Client: The target is an alphaproteobacterial tRNA (cytidine(34)-2'-O)-methyltransferase.

Target sequence: MNLAIFEPDIPQNTGAMIRICTCFNINLDIIHPASFAMTEKSMARVAMDYKEHINLNEFDNWEHYIKSRKGRKILLSTMGRTNHYDIKFKDSDNLIVGRESAGVPQYVHEQSDHVIRIPMNEKSRSLNVAVSSAIVISEAHRQLKLF

Starting minibinder: EPRLSEAQEYAVASYAFDAYEYPSPQARERFADAMRYFGVSEERSRRLLERWGPRYRRSLERARARD

This is the structural model for those sequences.
């Protein structure tokens, strides 16, 4: 299973997702452009000095990403109509999260195979994107018995 | 207290670990979001950290050694 961050805009949240992917043994894909520099030094700082050599994959843009990754594209979005626990996850799945401030453009929605949501009280604030990804990853690992 | 899967417990413990070992406003906010979503108290989160923290630390140490 892979996690992809579409055009990351908050380095601290990208760092948190690197740590979650490390701890759940998930590959991390970055779909550029990020709004901050993604150097080995800058990523070590936001990953809180856990690794100097973080193994992640970078893609120039959405088109490059979609051509390169063959598994299902599962977009996590507040606009999704399928609850995250109602999808049957596969080991080959690609979970996609959007920008913290702006989500994803419509063409990402349209080119995703599934769009899922985390059901919440309608008056609750949105969850941090890193926490949202961890919620879905933990459910996928529960289903796949990887934990 | 709500019933969590072990993977869900581990996710909560990971945010507790980050908030306590590497405190920052962002780490605290993520931990608060996780506690709110899963319906767990800080006290329960500390117990989850005790249970899962060693595994979380080992995973991070293995990742450091892969290169």
């Amino acid at each position: 299973m892979n996690l992809a961050i579409f055009e990351p805009d908050i380095p601290q949240n990208t760092g948190a997702m690197i740590r979650i992917c490390t701890c759940f043994n998930i590959n991390l894909d970055i779909i550029h452009p990020a709004s901050f520099a993604m150097t080995e030094k800058s990523m070590a700082r936001v990953a809180m000095d856990y690794k100097e050599h973080i193994n992640l994959n970078e893609f120039d843009n959405w088109e490059h990403y979609i051509k390169s990754r063959k598994g299902r594209k599962i977009l996590l979005s507040t606009m999704g109509r399928t609850n995250h626990y109602d999808i049957k996850f596969k080991d080959s799945d690609n979970l996609i999260v959007g920008r913290e401030s702006a989500g994803v453009p419509q063409y990402v929605h349209e080119q995703s195979d599934h769009v899922i949501r985390i059901p919440m009280n309608e008056k609750s604030r949105s969850l941090n994107v890193a926490v949202s990804s961890a919620i879905v990853i933990s459910e996928a690992h529960r289903q796949l018995k990887l934990f | 207290e709500p019933r969590l899967s072990e993977a869900q417990e581990y996710a909560v413990a990971s945010y507790a670990f980050d908030a306590y070992e590497y405190p920052s406003p962002q780490a605290r906010e993520r931990f608060a979001d996780a506690m709110r979503y899963f319906g767990v108290s800080e006290e329960r989160s500390r117990r989850l950290l005790e249970r899962w923290g060693p595994r979380y630390r080992r995973s991070l140490e293995r990742a450091r050694a892969r290169d």

Consultant: All structures and binding effects discussed here are computed, and none is measured.

Client: What does P25E+Q26G do? In this binder loop, Pro25 has no steady contact, while Gln26 rests against the target's Gln12.

Consultant: The pair is predicted to boost binding and becomes the baseline. Gly26 gives up its contact, but Glu25 now packs against Gln12 and hydrogen-bonds to it. A carboxylate suits a glutamine amide, which may explain the gain, though glycine's flexibility could also contribute.

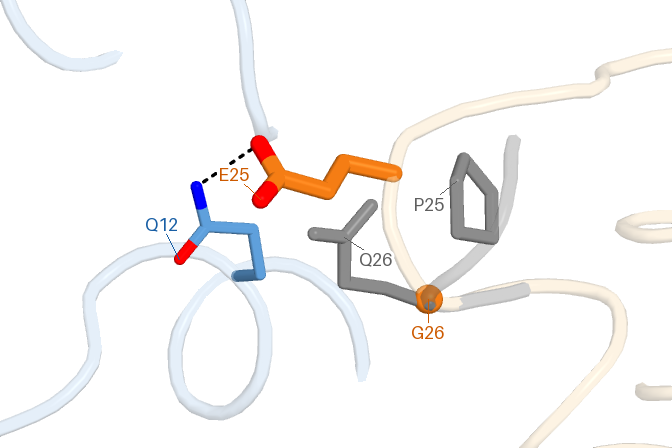
P25E+Q26G beside target Gln12, with old side chains gray, new ones orange and target residues blue. Each close-up shows one of several predicted models, with close polar atoms joined by dashes; only those that persist from model to model count as bonds in the text.

Client: What about D33E+F38R in helix 2? Asp33 touches the target's Leu127 and Val131 and hydrogen-bonds to its Asn128 backbone. Phe38 lies against target Ile135.

Consultant: This variant is far less likely to bind, by the model, and has no reliable placement. Glutamate may be too long for the backbone bond, and arginine brings a charge to a hydrophobic contact. Either could be responsible.

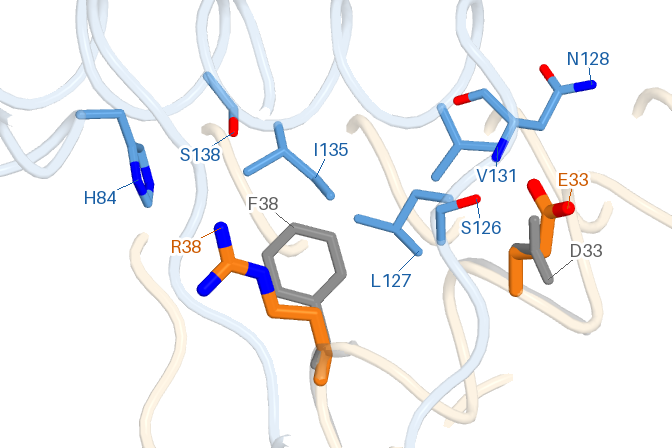
D33E+F38R overlaid on the baseline pose, near target Leu127, Asn128, Val131 and Ile135.

Client: And Y10M+D33E? Tyr10, in helix 1, sits against the target's Cys23, Phe24 and Phe147, and Asp33 holds that backbone bond.

Consultant: It scores far below the baseline, with no dependable binding geometry. Methionine lacks the flat ring that probably suits those phenylalanines. D33E appears in both losses, which makes it suspect, but it has a companion mutation each time.

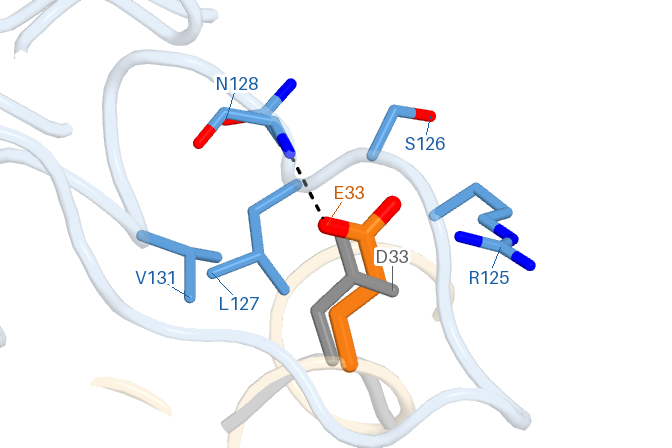
D33E near target Leu127, Asn128 and Val131.

Client: How does R36K+R64Y fare? Arg36, in helix 2, hydrogen-bonds to the target's Arg125 backbone. Arg64, in helix 3, forms a salt bridge with target Asp49.

Consultant: It is expected to reduce affinity sharply, and the model cannot place it with confidence. Lysine keeps the charge but has less reach and fewer hydrogen-bond donors, while tyrosine cannot form a salt bridge. Their effects can't be separated here.

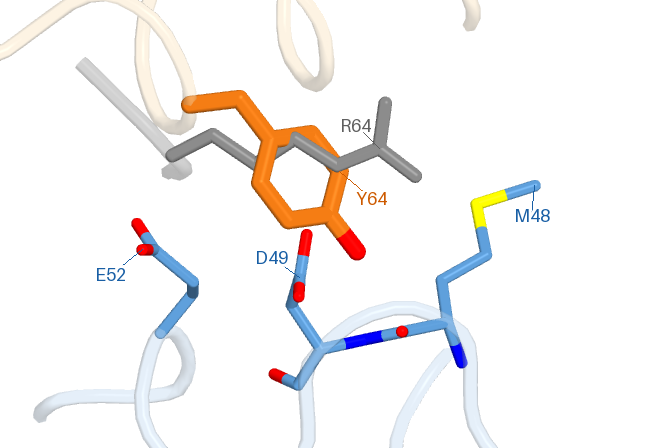
R64Y overlaid on the baseline pose, near target Met48, Asp49 and Glu52.

Client: What happens with Y22L+R30Q? The loop residue Tyr22 touches the target's Arg19 and Met48. Arg30, in helix 2, lies along target Ala16, Asn128 and Val131, close to the like charge of Arg19.

Consultant: The pair is predicted to be strongly deleterious, leaving the binding arrangement uncertain. Glutamine should ease the charge repulsion, but both replacements are smaller, so lost packing may outweigh any relief.

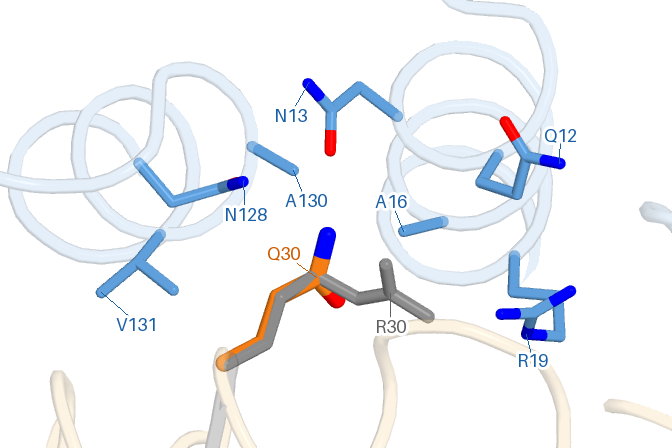
R30Q overlaid on the baseline pose, near target Ala16, Arg19, Asn128 and Val131.

Client: And Y37W+R66V? Tyr37, in helix 2, nestles among the target's Ile118, Met120, Leu127 and Ile135 and hydrogen-bonds to its His84. Arg66, in helix 3, only grazes target Ile54.

Consultant: Binding is predicted to diminish greatly, and no trustworthy pose emerges. Since Arg66 contributes so little contact, Y37W is the likelier cause. Tryptophan is bulkier and lacks the hydroxyl that can reach the histidine.

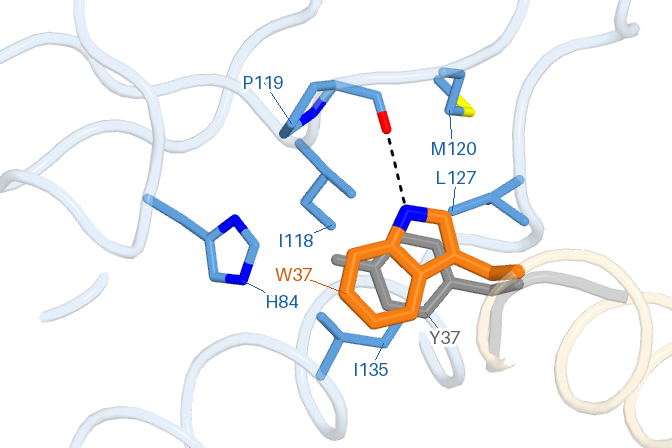
Y37W near target His84, Ile118, Met120, Leu127 and Ile135.

Client: What does Y56L do alone? Tyr56, in helix 3, leans on the target's Cys23.

Consultant: It is expected to enhance affinity and joins the baseline. Leu56 still touches Cys23, and the binder's Tyr10 gains a hydrogen bond to that cysteine's backbone. Binder Ser59 loses its Cys23 contact, and Arg30 no longer sits close to target Arg19. A compact hydrophobic side chain may let the neighboring helices settle better here.

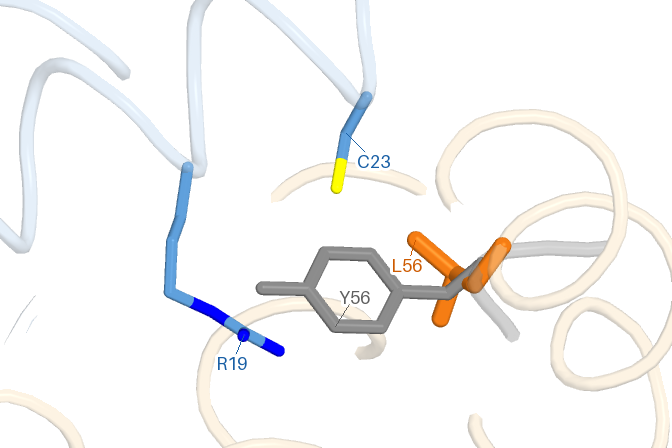
Y56L beside target Arg19 and Cys23.

Client: How about A7I+L60A? Ala7, in helix 1, meets the target's Ser138 and Phe147. Leu60, in helix 3, meets its Arg19 and Thr22.

Consultant: This variant scores below the baseline, and the binder shifts. Ile7 touches target Phe24, Ser138 and His141, while Ala60 touches Met48. Binder Ser5 and Gln8 gain hydrogen bonds to Ser138, but Ser5 leaves Arg142, Glu6 trades Phe147 for Phe24, and Tyr10 loses its bond to Cys23. Added bulk at one site and lost bulk at the other may unseat the binder.

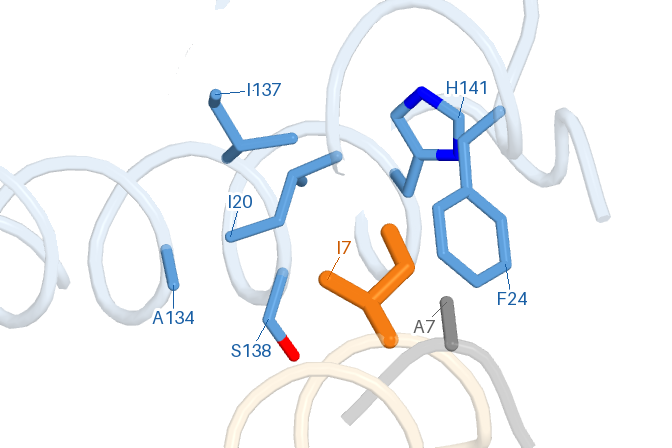
A7I near target Phe24, Ser138 and His141, with the old binder overlaid on the new pose.

Client: What about S14L+Y15N, in helix 1? Ser14 hardly reaches the target's Ile20 and Cys23. Tyr15 packs against target Ile20, Val131 and Ala134 and hydrogen-bonds to the backbone at Ala130 and Val131.

Consultant: Together they are predicted to be beneficial, so both are kept. Leu14 packs against Ile20, Cys23 and Phe24, whereas Asn15 only brushes Val131 and Ala134. Elsewhere, binder Tyr37 regains its hydrogen bond to His84, Ala11 loses contact with Phe24, and Arg30 and Arg36 sit near target arginines. Leucine's fit to this hydrophobic patch plausibly makes up for the lost tyrosine, although neither mutation is seen alone.

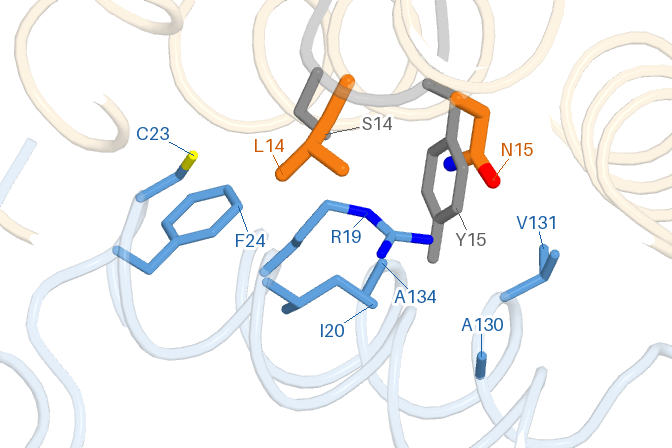
S14L+Y15N near target Ile20, Cys23, Phe24, Val131 and Ala134.

Client: And A63K+R64S, near the end of helix 3? Both old residues now hydrogen-bond to the target's His53 through backbone atoms, and Ala63 also packs against it.

Consultant: The change is predicted to be neutral, so the baseline stays. Lys63 skims target Glu52, and Ser64 has no lasting contact. These peripheral contacts seem dispensable. That points toward R36K in the earlier R36K+R64Y loss, though serine isn't tyrosine and the baseline has changed.

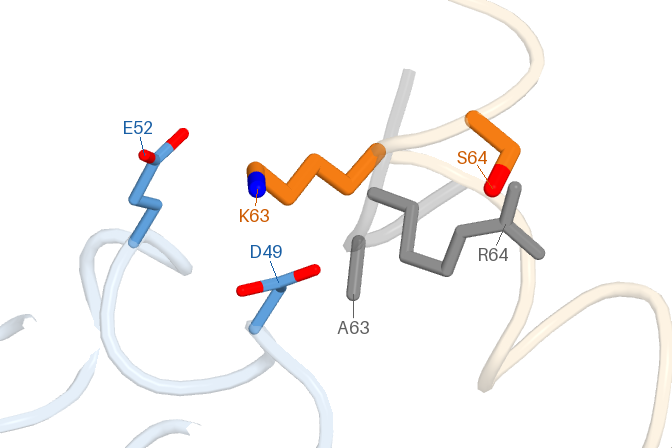
A63K+R64S near target Asp49 and Glu52, with the old binder overlaid on the new pose.

Client: What does E25N+R55W do? Glu25 packs against and hydrogen-bonds to the target's Gln12. Arg55, in helix 3, lies against its Phe147.

Consultant: By the model, this variant is much less likely to bind. Asn25 scarcely reaches Gln12, and Trp55 finds no steady partner. Binder Leu60 also loses Arg19, and Arg64 its bond to His53. Asparagine is probably too short, and the rigid tryptophan may be unable to lie where the flexible arginine does.

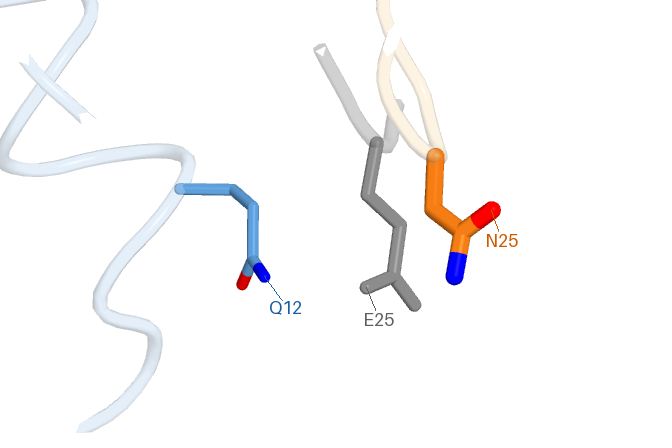
E25N beside target Gln12.

Client: How does Y22W+R30M fare? Tyr22 still touches the target's Arg19 and Met48, and Arg30 its Ala16, Asn128 and Val131.

Consultant: A large reduction in affinity is expected, with no convincing placement. Removing the charge at position 30 again accompanies a loss, whether the replacement is polar or hydrophobic. Arginine's length and polar tip may both matter, but position 22 changes both times too.

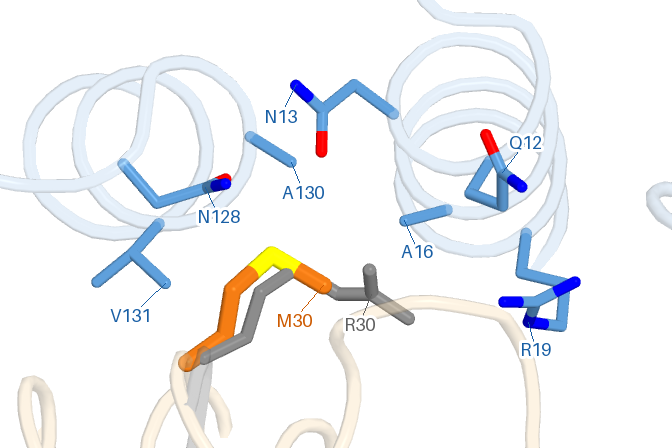
R30M overlaid on the baseline pose, near target Ala16, Arg19, Asn128 and Val131.

Client: And A7W+F38L? Ala7 sits against the target's Ser138 and Phe147, and Phe38 against its Ile135.

Consultant: The pair scores far below the baseline, and its position on the target is unresolved. Both variants that enlarge Ala7 lose ground, suggesting a tight space. Leucine keeps position 38 hydrophobic, but losing the ring could also contribute.

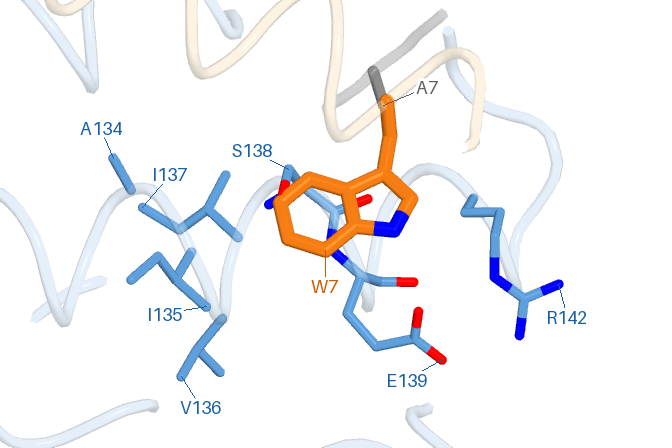
A7W overlaid on the baseline pose, near target Ala134, Ser138 and Arg142.

Client: What about Y22N+S59V? Tyr22 packs against the target's Arg19 and Met48, while Ser59, in helix 3, is again touching its Cys23.

Consultant: It scores about level with the baseline and isn't carried forward. Asn22 keeps only faint contact with Arg19 and Met48, Val59 packs against target Thr22, and binder Arg64 loses its bond to His53. Unless valine is compensating, the ring at position 22 seems optional. That makes Arg30 the stronger suspect in the two losses involving both positions.

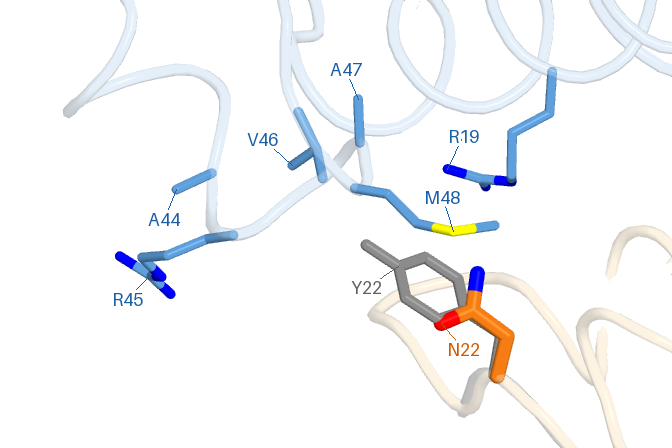
Y22N near target Arg19 and Met48.

Client: How about L56G+L60Y? Both leucines touch the target's Cys23, and Leu60 also reaches its Arg19 and Thr22.

Consultant: This is predicted to diminish binding severely, with no credible pose. Glycine removes a packing side chain and tends to destabilize helices, while tyrosine may crowd the space that Leu60 fills. Either or both could explain it.

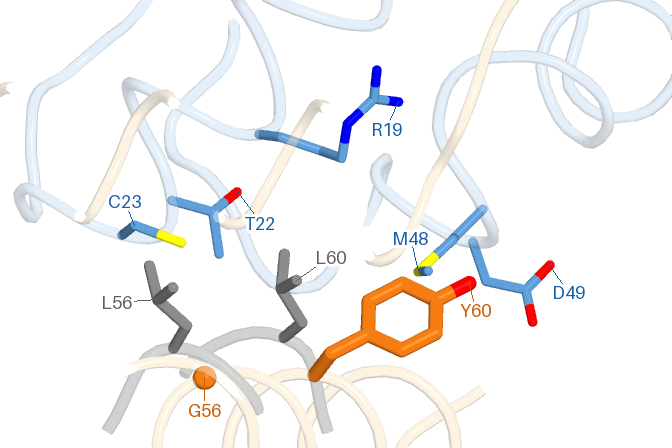
L56G+L60Y overlaid on the baseline pose, near target Arg19, Thr22 and Cys23.

Client: And L56Y alone, restoring the original residue where Leu56 touches the target's Cys23?

Consultant: The reversal is predicted to be highly deleterious. Tyr56 still contacts Cys23, and binder Tyr22 gains a hydrogen bond to the Met48 backbone. However, Tyr10 loses its bond to the Cys23 backbone, and Leu60 loses Arg19. Tyr10's bond appears with Y56L and disappears with L56Y, suggesting that leucine helps by accommodating its neighbors.

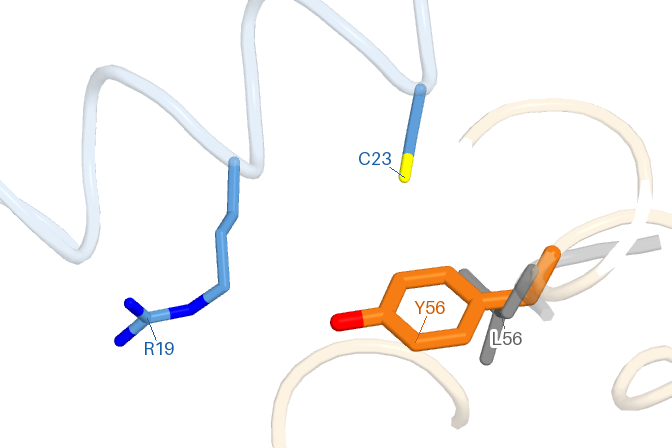
L56Y beside target Arg19 and Cys23.

Client: Which design comes out best overall?

Consultant: The one carrying S14L+Y15N+P25E+Q26G+Y56L. It scores far above the starting binder, and its predicted interface is confident.

Final sequence: EPRLSEAQEYAVALNAFDAYEYPSEGARERFADAMRYFGVSEERSRRLLERWGPRLRRSLERARARD

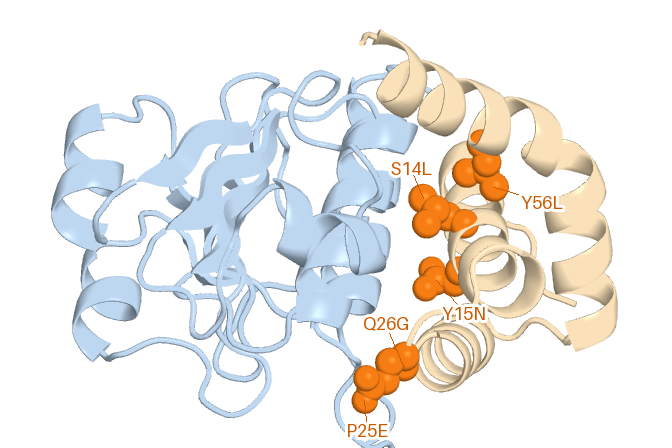
The final complex, with the target pale blue, the binder pale orange and side chains that differ from the start as orange spheres.

Client: What does this target want from a binder?

Consultant: The predictions favor close hydrophobic packing around the target's Ile20, Cys23 and Phe24, supplied by binder Tyr10, Leu14, Leu56 and Leu60. Leucine over tyrosine at position 56 is the best-supported choice, because it is isolated in both directions. The other preferences are inferred from paired mutations.

On helix 2, they favor keeping Tyr37 for target His84 and its hydrophobic neighbors, Phe38 for Ile135, the short Asp33 for the Asn128 backbone, and Arg30 and Arg36 despite nearby positive charges. Elsewhere, Glu25 suits target Gln12, while the small Ala7 and flexible Arg55 suit the area around Phe147.

Binder positions 22, 59, 63 and 64 appear more forgiving. The predictions argue against extra bulk at 7, 37 or 56, against glycine at 56, and against assuming that a similar side chain, such as glutamate for aspartate or lysine for arginine, will preserve a backbone hydrogen bond.